# Antibody variants against a putative Sphingomonas heme oxygenase

The surface this antibody covers on a putative heme oxygenase from Sphingomonas is mostly helical. Aromatic and aliphatic side chains line a pocket between the helices, arginines and acidic residues lie around it, and a short loop runs along one side. The light chain reaches into the pocket with CDR-L1, while the heavy chain lies over the loop and the helix that follows it. Every structure and binding effect described here is computed, and none has been measured.

Target sequence: MLLNDPPRSIVAALRSATGGDHDRVDTAYGGFDLAAPDSYRTFLHAHARALPAAEDALVAVPGLPRFRPRTPLLAADLAALGETMPPPLPFTLPAGDAAAWGALYVVEGSRLGGIMLARSVPDGQPTAYLGARHLSGEWRELLGALDNAATLAGSDVWIDEAITGARATFDLYRRAAAAR

Starting Fv: VH: QVQLVESGGGVVRPGRSLRLSCAASGFTFSNHGMNWVRQAPGKGLEWVAYISQDGNYKYYRDSVKGRFTISRDDSKNTLYLQMNSLRTEDTAVYYCARVPDAYEENLKGYDAMDVWGLGTTVTVSS VL: DIVMTQSPLSLSVTPGEPASISCRSSQSHGKLFFPAIIDWYLQKPGHSPQLLIYLISSRASGVPDRFSGSGSGTEYTLKISRVEAEDVGVYYCMQQDFNSNTFGQGTKLEIK

In silico complex, binder last:
């Protein structure tokens, strides 16, 4: 008798299914030199085309865990560099209740990378956006809420919808790096 | 002085239970998530369980899920591991380990184990 | 589950010489999203483990600067620029994967 379905971990499923999308985004952003001021500015503009679009879509969804948007931090960093926010790319969440959960997983997962990338930015440059780490326990709470939601749904369809949402969000970030 | 001291280890037969304790001192225990890590004789380290600082999130390695329960009592500065249905492969030295202060603002660290206890030995044999 | 494979499993080093220990993850990790959270621990003979390196390359408090960490993707490395007698012990990498934290099998460092 199975007490639960261990192979159905939503976090493991998301990670496994989106590895290729993840690699494509890393490739698209791999050309930025964060130690060079002009390149850092272009890097922040690429993020500004993606993050606000994703966050705007997510704040409209009832039932998601609360998250702390980083759009204002990104805008402040650009303003400190004498820049304005570019228009964000168009973005609509895919169909299905779980798509927003997948998108939120990706958006919040970018905080982890931001901390490490901030190490490359010279002192004196604005890093409110990259430095916006999770508060302690915040990431584990999100993953716990994600596991609970997947368990309550009890459906492979829910998991597939979450994967589709995550993939769409990675694609948004990839397209944002390509737009100039 | 920051210190973690485990107790409650012993020799038991398979199928029995033990409760490990980890007494914390020298820091604000309620601000820190905690882990149990074990080491079988002559073997490497193996993560066992985690509990968040507020006690709301608990995670276990698959081989102990459903048998072990991690818990904490912040009024006593004590971490616990309840081990039920023990198996011979659970034989190990058990360490408790602290993660950094959950409320300290810095650009560093997710859940590294910065302070370790001395260990307590659990032997499961016929 | 992510498997962390260390190489070599045993290392014998003349004092003052460099040492290098690698740790290979069974999954490739990203840079912007979900980077590897790789920590390194040392267990000296007869002692509890101690943290050396966290987040791939950050030294823990009190750890000498002869220790350094690096890596990306599937390959992560701990380097000791000049080995000293006090560095003897077993070195473990650990990957944090929220639901499944995994140690490498350990690398025993000895003095020649």
């Amino acid at each position: 008798m199975l007490l639960n379905d261990p192979p159905r971990s939503i976090v493991a499923a998301l990670r496994s299914a989106t590895g290729g999308d993840h690699d494509r985004v890393d490739t698209a952003y791999g050309g930025f030199d964060l130690a060079a001021p002009d390149s850092y500015r272009t890097f922040l503009h690429a993020h500004a085309r993606a993050l606000p679009a994703a966050e705007d879509a997510l704040v409209a969804v009832p039932g998601l865990p609360r998250f702390r948007p980083r759009t204002p931090l990104l805008a402040a960093d650009l303003a400190a560099l004498g820049e304005t926010m570019p228009p964000p790319l168009p973005f609509t969440l895919p169909a299905g209740d779980a798509a927003a959960w997948g998108a939120l997983y990706v958006v919040e997962g970018s905080r982890l990378g931001g901390i490490m990338l901030a190490r490359s930015v010279p002192d004196g440059q604005p890093t409110a956006y990259l430095g916006a780490r999770h508060l302690s326990g915040e990431w584990r709470e999100l993953l716990g809420a994600l596991d609970n939601a997947a368990t309550l749904a009890g459906s492979d369809v829910w998991i597939d919808e979450a994967i589709t949402g995550a993939r769409a969000t990675f694609d948004l970030y990839r397209r944002a790096a390509a737009a100039r | 002085q920051v210190q973690l001291v485990e107790s409650g280890g012993g020799v038991v037969r398979p199928g029995r239970s033990l409760r490990l304790s980890c007494a914390a001192s020298g820091f604000t225990f309620s601000n820190h998530g905690m882990n149990w890590v074990r080491q079988a004789p002559g073997k490497g380290l193996e993560w066992v369980a985690y509990i968040s600082q507020d006690g709301n999130y608990k995670y276990y390695r698959d081989s102990v899920k459903g048998r072990f329960t991690i818990s904490r009592d912040d009024s006593k500065n004590t971490l616990y591991l309840q081990m039920n249905s023990l198996r011979t492969e659970d034989t190990a030295v058990y360490y408790c380990a602290r993660v950094p202060d959950a409320y300290e603002e810095n650009l560093k660290g997710y859940d590294a184990m910065d302070v370790w206890g001395l260990g307590t030995t659990v032997t499961v044999s016929s | 589950d992510i498997v962390m494979t260390q190489s070599p499993l045993s290392l014998s080093v003349t004092p003052g010489e460099p040492a290098s220990i690698s740790c290979r993850s069974s999954q490739s990790h990203g840079k912007l999203f979900f980077p590897a959270i790789i920590d390194w621990y040392l267990q000296k003979p007869g002692h509890s483990p101690q943290l050396l390196i966290y987040l791939i390359s950050s030294r823990a408090s009190g750890v000498p600067d002869r220790f350094s960490g690096s890596g990306s993707g599937t390959e992560y490395t701990l380097k000791i620029s000049r080995v000293e007698a006090e560095d003897v012990g077993v070195y473990y990498c650990m990957q944090q994967d929220f639901n499944s934290n995994t140690f490498g099998q350990g690398t025993k460092l000895e003095i020649k």

Numbering runs sequentially along each chain and follows no antibody scheme. Antibody residues are marked heavy or light, and all others belong to the target. Each mutant is built on and compared with the reference, the best design so far, which at first is the starting Fv.

## 1. Heavy Q53Y

Heavy Q53Y, in CDR-H2, has a neutral predicted influence on binding. Heavy Gln53 only grazes target Ser136, and the tyrosine does no more, so the ring apparently finds no useful surface to cover. The starting Fv remains the reference.

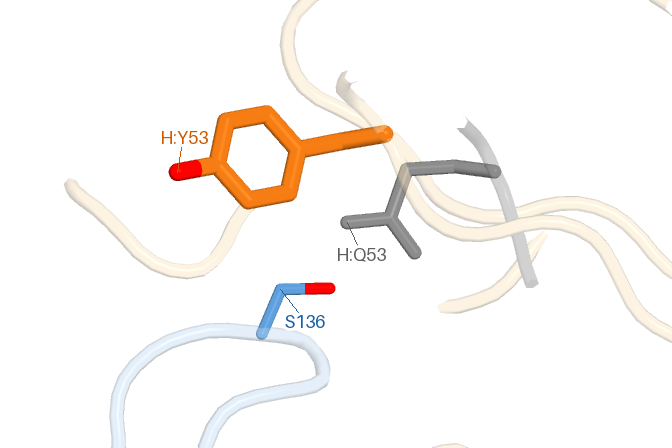
Heavy Q53Y beside target Ser136, with the old side chain in gray, the new one in orange and the target in blue. Dashes in these pictures mark polar contacts in a single prediction; the text counts only contacts that most of the models share.

## 2. Light S58D

In terms of predicted binding, light S58D makes the antibody superior to the reference. Light Ser58, in CDR-L2, hydrogen-bonds to target Arg119, whereas the aspartate forms salt bridges with both Arg119 and Arg133. A carboxylate between these positive charges is the likely source of the gain. Farther away, heavy Gln53 picks up a hydrogen bond to Glu141, and light Phe98 settles against Gly144 and Asp147. This mutant becomes the reference.

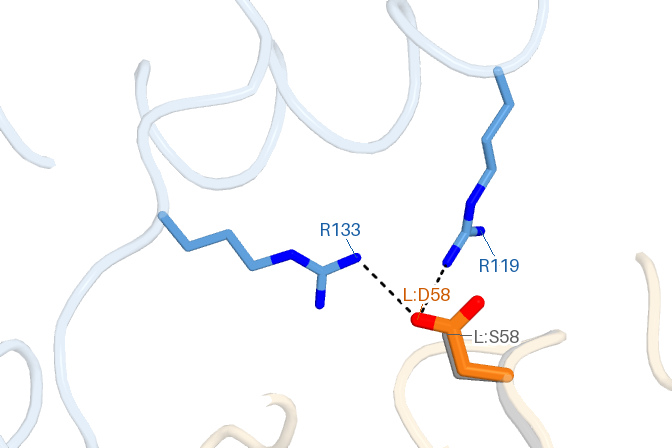
Light S58D with target Arg119 and Arg133, the old antibody laid onto the new pose.

## 3. Heavy V99E

As I read the prediction, heavy V99E is a non-event for binding. Heavy Val99, at the base of CDR-H3, has no lasting contact with the target. The glutamate forms a salt bridge with Arg140, but heavy Asp111 loses its own bridge to that arginine and gains a hydrogen bond to Ser136. One acid seems simply to take over from another, and the substitution is not kept.

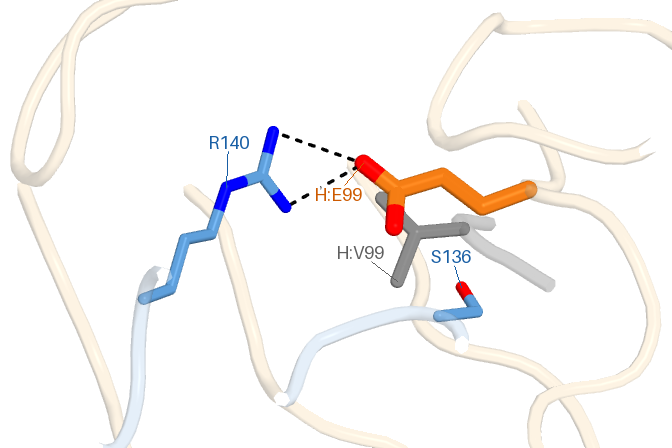
Heavy V99E with target Ser136 and Arg140.

## 4. Light I37T

Computationally, the antibody carrying light I37T binds less well than the reference. Light Ile37, in CDR-L1, rests against target Leu112, and the threonine fails to hold that contact here. Heavy Leu107 also comes off Ser136, and light Phe98 shifts its packing. A smaller, more polar side chain is probably a poorer partner for leucine, so the isoleucine stays.

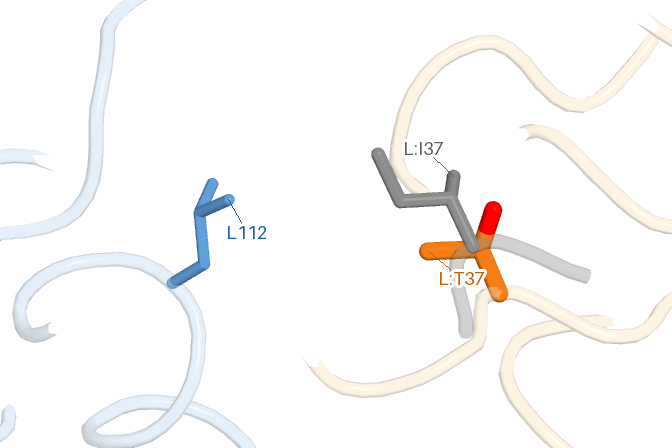
Light I37T with target Leu112.

## 5. Heavy Y57I

When heavy Y57I is introduced into the reference, modelled binding is essentially unchanged. Heavy Tyr57, in CDR-H2, lies against target Glu141 and Gly144, and isoleucine covers the same residues. This suggests that aliphatic bulk serves as well as a ring on this face of the helix. The reference keeps its tyrosine.

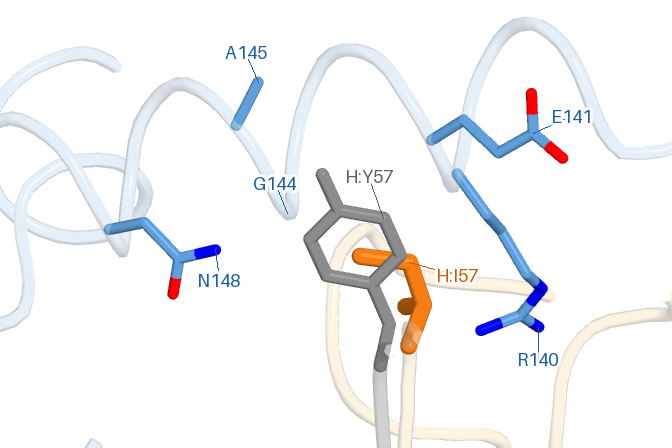
Heavy Y57I with target Arg140, Glu141, Gly144, Ala145 and Asn148.

## 6. Heavy P100Y

Heavy P100Y, within CDR-H3, is predicted to disfavor binding. Proline and tyrosine make the same backbone hydrogen bond to target Ser136, so the contacts do not explain the loss. Proline may help hold the loop in shape, though that is conjecture. The substitution is dropped.

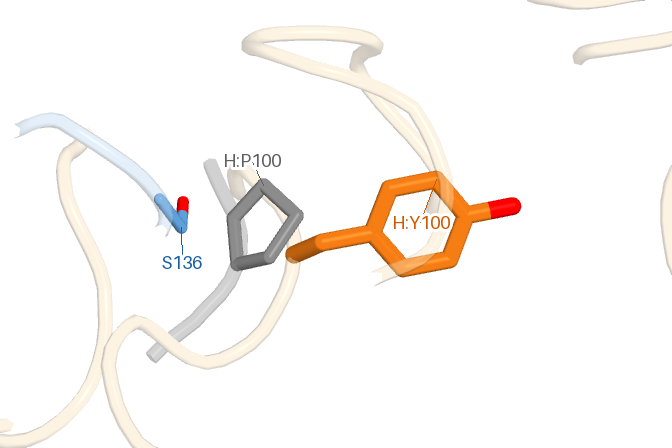
Heavy P100Y with target Ser136.

## 7. Heavy Y50K + light L32W

Heavy Y50K + light L32W is expected to make the antibody inferior to the reference. Heavy Tyr50, in CDR-H2, leans on target Arg140; the lysine gives up that contact and puts a positive charge in the arginine's neighborhood. In CDR-L1, light Leu32 sits against Tyr29 and His47. The tryptophan keeps Tyr29 and the backbone hydrogen bond to Asp26, but leaves His47 and spreads over Gly30, Leu34, Phe43 and Leu117.

Hydrogen bonds from CDR-H3 to Ser136 and Gly137 also disappear. Broader packing at one position evidently does not guarantee a better interface, but I cannot divide the blame between the substitutions. Neither is kept.

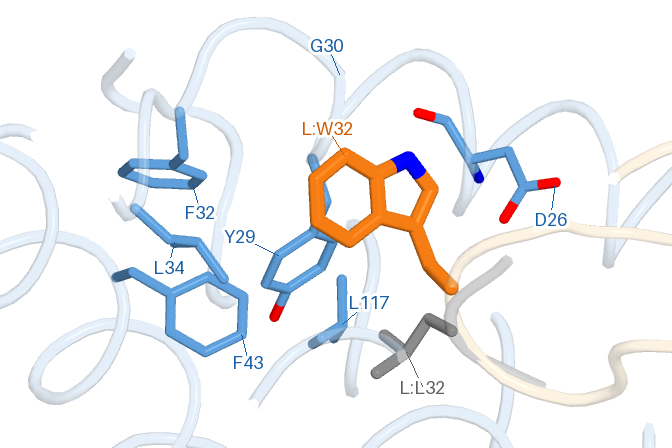
Light L32W with target Asp26, Tyr29, Gly30, Phe32, Leu34, Phe43 and Leu117.

## 8. Light I37T + light Y54L

I read light I37T + light Y54L as a predicted loss for binding. This time light Thr37 does reach target Leu112. Light Tyr54, a framework residue, only brushes Arg133, and the leucine has no persistent contact. The heavy chain also loses contacts with Ser136, Gly137 and Glu141. Since light I37T is unfavorable alone, it could account for the result, leaving the effect of light Y54L unknown. The reference stands.

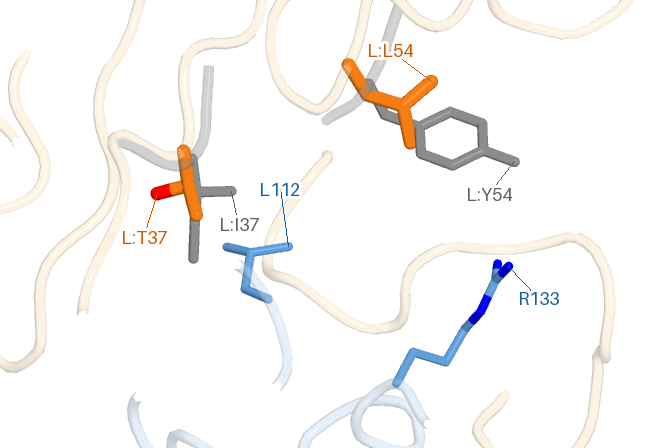
Light I37T + light Y54L with target Leu112 and Arg133.

## 9. Heavy K108L + light I37T

In the calculation, the antibody carrying heavy K108L + light I37T compares unfavorably with the reference. Heavy Lys108, in CDR-H3, makes a backbone hydrogen bond to target Arg133, which the leucine hardly reaches. Light Thr37 again touches Leu112, so if it is at fault, the quality of that packing may matter more than its presence. Every mutant so far with this threonine fares worse, which leaves the role of heavy K108L uncertain. Both substitutions are set aside.

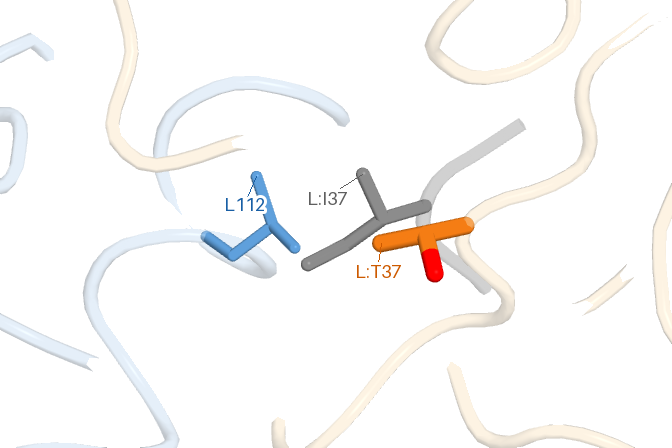
Light I37T with target Leu112.

## 10. Light F33W

With light F33W introduced, predicted binding stays about where it was. Light Phe33 sits in the pocket among target His22, Val25, Val106, Ser110, Phe170 and Tyr173. Tryptophan keeps all of these, adds Tyr29 and hydrogen-bonds to the backbone of Val106. Next door, however, light Leu32 loses its hold on Asp26, Tyr29 and His47 and moves onto Ser110. The larger ring appears to gain at its neighbor's expense, and the phenylalanine is retained.

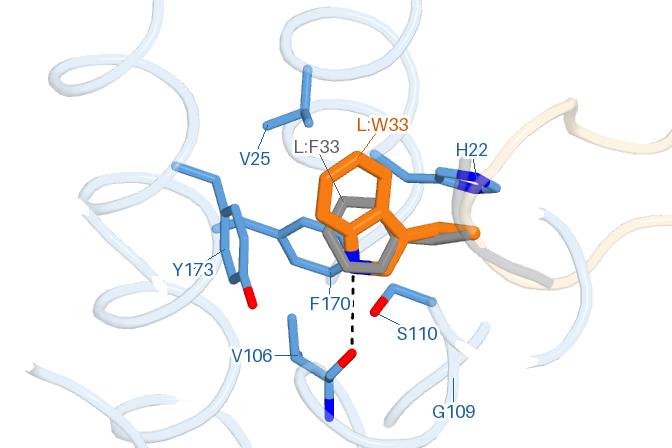
Light F33W among target His22, Val25, Val106, Gly109, Ser110, Phe170 and Tyr173.

## 11. Heavy Y110I

Heavy Y110I, in CDR-H3, disfavors binding in the model. Heavy Tyr110 lies against target Leu112 and His134 and hydrogen-bonds to both the backbone and the side chain of that histidine. Isoleucine, shorter and without a polar group, merely skims Arg133 and Ser136. Neighboring heavy residues find new contacts along the target loop, apparently too little to compensate, and light Ile37 loses Leu112. The reference is unchanged.

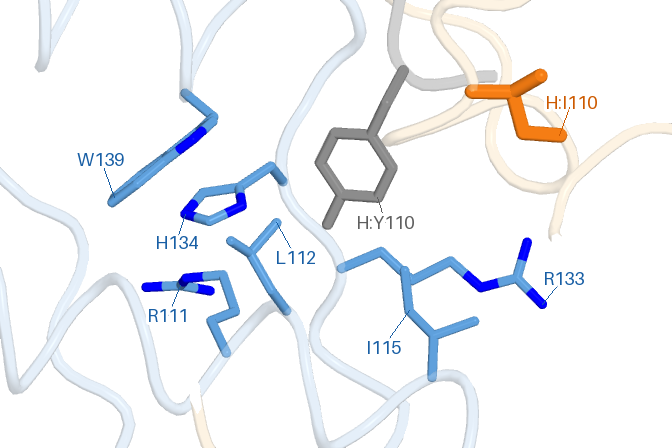
Heavy Y110I with target Arg111, Leu112, Ile115, Arg133, His134 and Trp139.

## 12. Heavy D111R

For predicted binding, heavy D111R makes the antibody far inferior to the reference. Heavy Asp111, in CDR-H3, forms a salt bridge with target Arg140 and a hydrogen bond to the backbone of Gly137. The mutant cannot be placed reliably on the target, so its contacts are unknown. My inference is that the reversal replaces an attraction to Arg140 with repulsion and extra bulk. The aspartate stays.

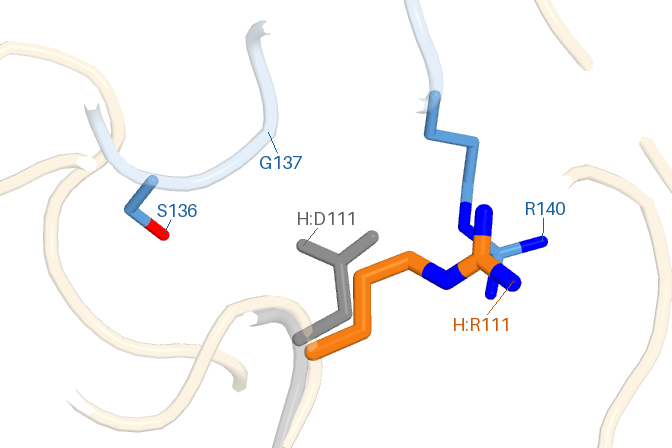
Heavy D111R laid onto the earlier design's pose, with target Ser136, Gly137 and Arg140.

## 13. Heavy Y57Q + heavy D101Q

The way I see the prediction, heavy Y57Q + heavy D101Q is a loss for binding. Heavy Gln57 still touches target Glu141 but misses Gly144, which both tyrosine and isoleucine cover. At heavy position 101, in CDR-H3, either side chain only grazes Ser136, yet heavy Pro100 and heavy Leu107 lose their contacts with that serine. Thinner packing on the helix or a disturbed CDR-H3 could be responsible, and neither substitution goes forward.

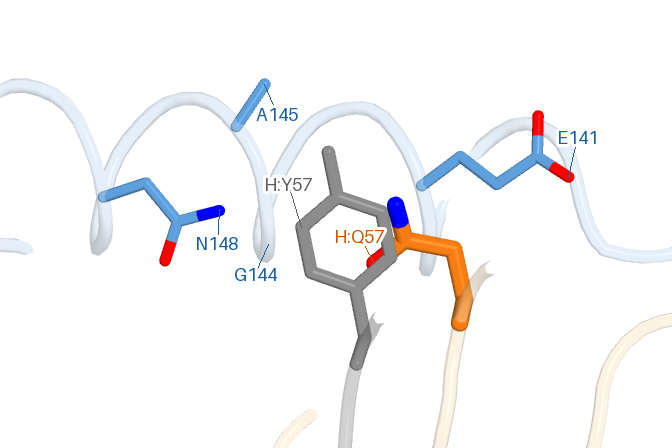
Heavy Y57Q with target Glu141, Gly144, Ala145 and Asn148.

## 14. Heavy L107D + heavy Y110Q

Computationally, the antibody carrying heavy L107D + heavy Y110Q binds better than the reference. Heavy Leu107 rests on target Leu135 and Ser136, whereas the aspartate just brushes Arg133. Heavy Gln110 gives up the tyrosine's packing but keeps a hydrogen bond to His134 and adds one from its backbone to Ser136. Heavy Pro100 and heavy Asp111 also gain contacts with that serine.

Glutamine can hydrogen-bond where isoleucine cannot, and an acid near Arg133 may be electrostatically helpful. Neither substitution is tested alone, so the credit belongs to the pair, which joins light S58D in the new reference.

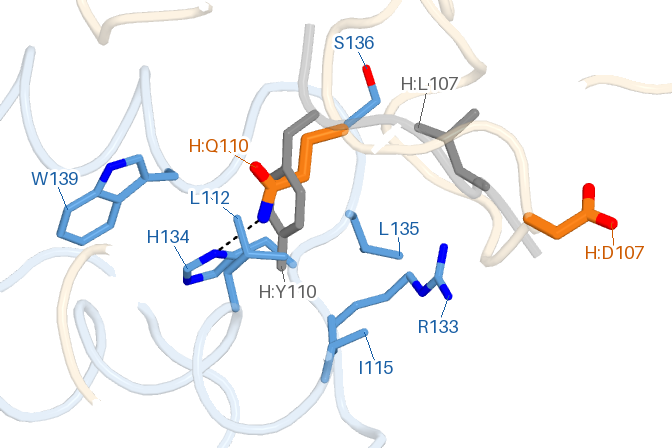
Heavy L107D + heavy Y110Q with target Leu112, Ile115, Trp139 and the loop from Arg133 to Ser136.

## 15. Heavy Q53H

When heavy Q53H is introduced into the reference, predicted binding improves. Histidine hydrogen-bonds to target Glu141 just as glutamine does, and the only new contact is a backbone hydrogen bond from light Phe98 to Arg140, so the contacts explain little. The compact, less flexible imidazole may present its donor well to Glu141, which tyrosine did not engage in the starting Fv. The substitution is kept.

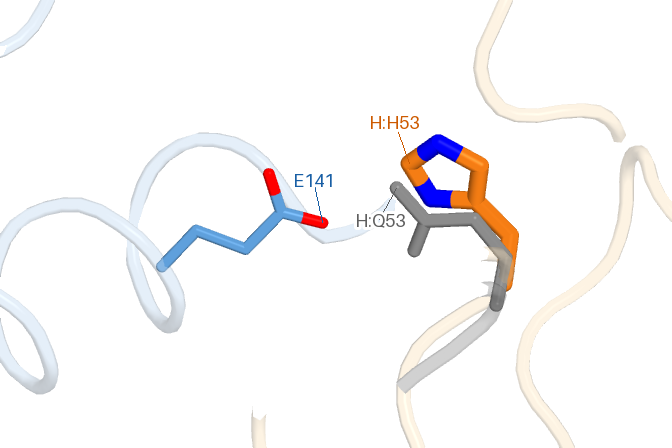
Heavy Q53H with target Glu141.

## The final design

The best design of the series carries heavy Q53H + heavy L107D + heavy Y110Q + light S58D. Its predicted binding is far better than that of the starting Fv, and its interface is modelled with confidence.

Final Fv: VH: QVQLVESGGGVVRPGRSLRLSCAASGFTFSNHGMNWVRQAPGKGLEWVAYISHDGNYKYYRDSVKGRFTISRDDSKNTLYLQMNSLRTEDTAVYYCARVPDAYEENDKGQDAMDVWGLGTTVTVSS VL: DIVMTQSPLSLSVTPGEPASISCRSSQSHGKLFFPAIIDWYLQKPGHSPQLLIYLISDRASGVPDRFSGSGSGTEYTLKISRVEAEDVGVYYCMQQDFNSNTFGQGTKLEIK

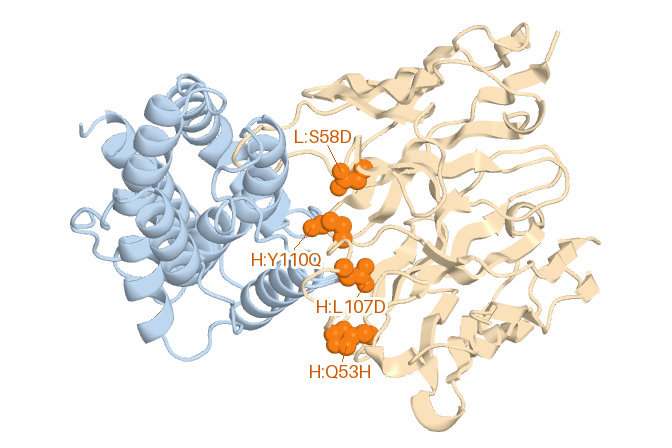
The whole final complex, with the target in pale blue, the antibody in pale orange and the side chains that differ from the start as orange spheres.

## What this target wants from a binder

In and around the pocket, the predictions favor hydrophobic side chains. Light Leu32, light Phe33 and light Phe34 fill it, while light Pro35, light Ile37, light Leu55 and light Ile56 cover the patch around target Leu112 and Met116. Light Phe98 adds packing near Leu143. Several of these are never varied, so their importance is inferred from contacts alone. Tryptophan at light position 33 brings no net gain, and heavy position 57 accepts tyrosine or isoleucine.

Opposite the target's arginines, the predictions favor acids: light Asp58 for Arg119 and Arg133, and heavy Asp111 for Arg140, with the unvaried light Asp97 pairing with Arg15. Offering Arg140 another acid at heavy position 99 only exchanges partners.

Histidine is preferred at heavy position 53, facing Glu141. Along the target loop, heavy Asp107 and heavy Gln110 are favored together, although neither holds a steady contact in the final model, so their benefit may be indirect.

Above all, the predictions argue against arginine at heavy position 111. They also disfavor isoleucine at heavy position 110, threonine at light position 37 and tyrosine in place of heavy Pro100.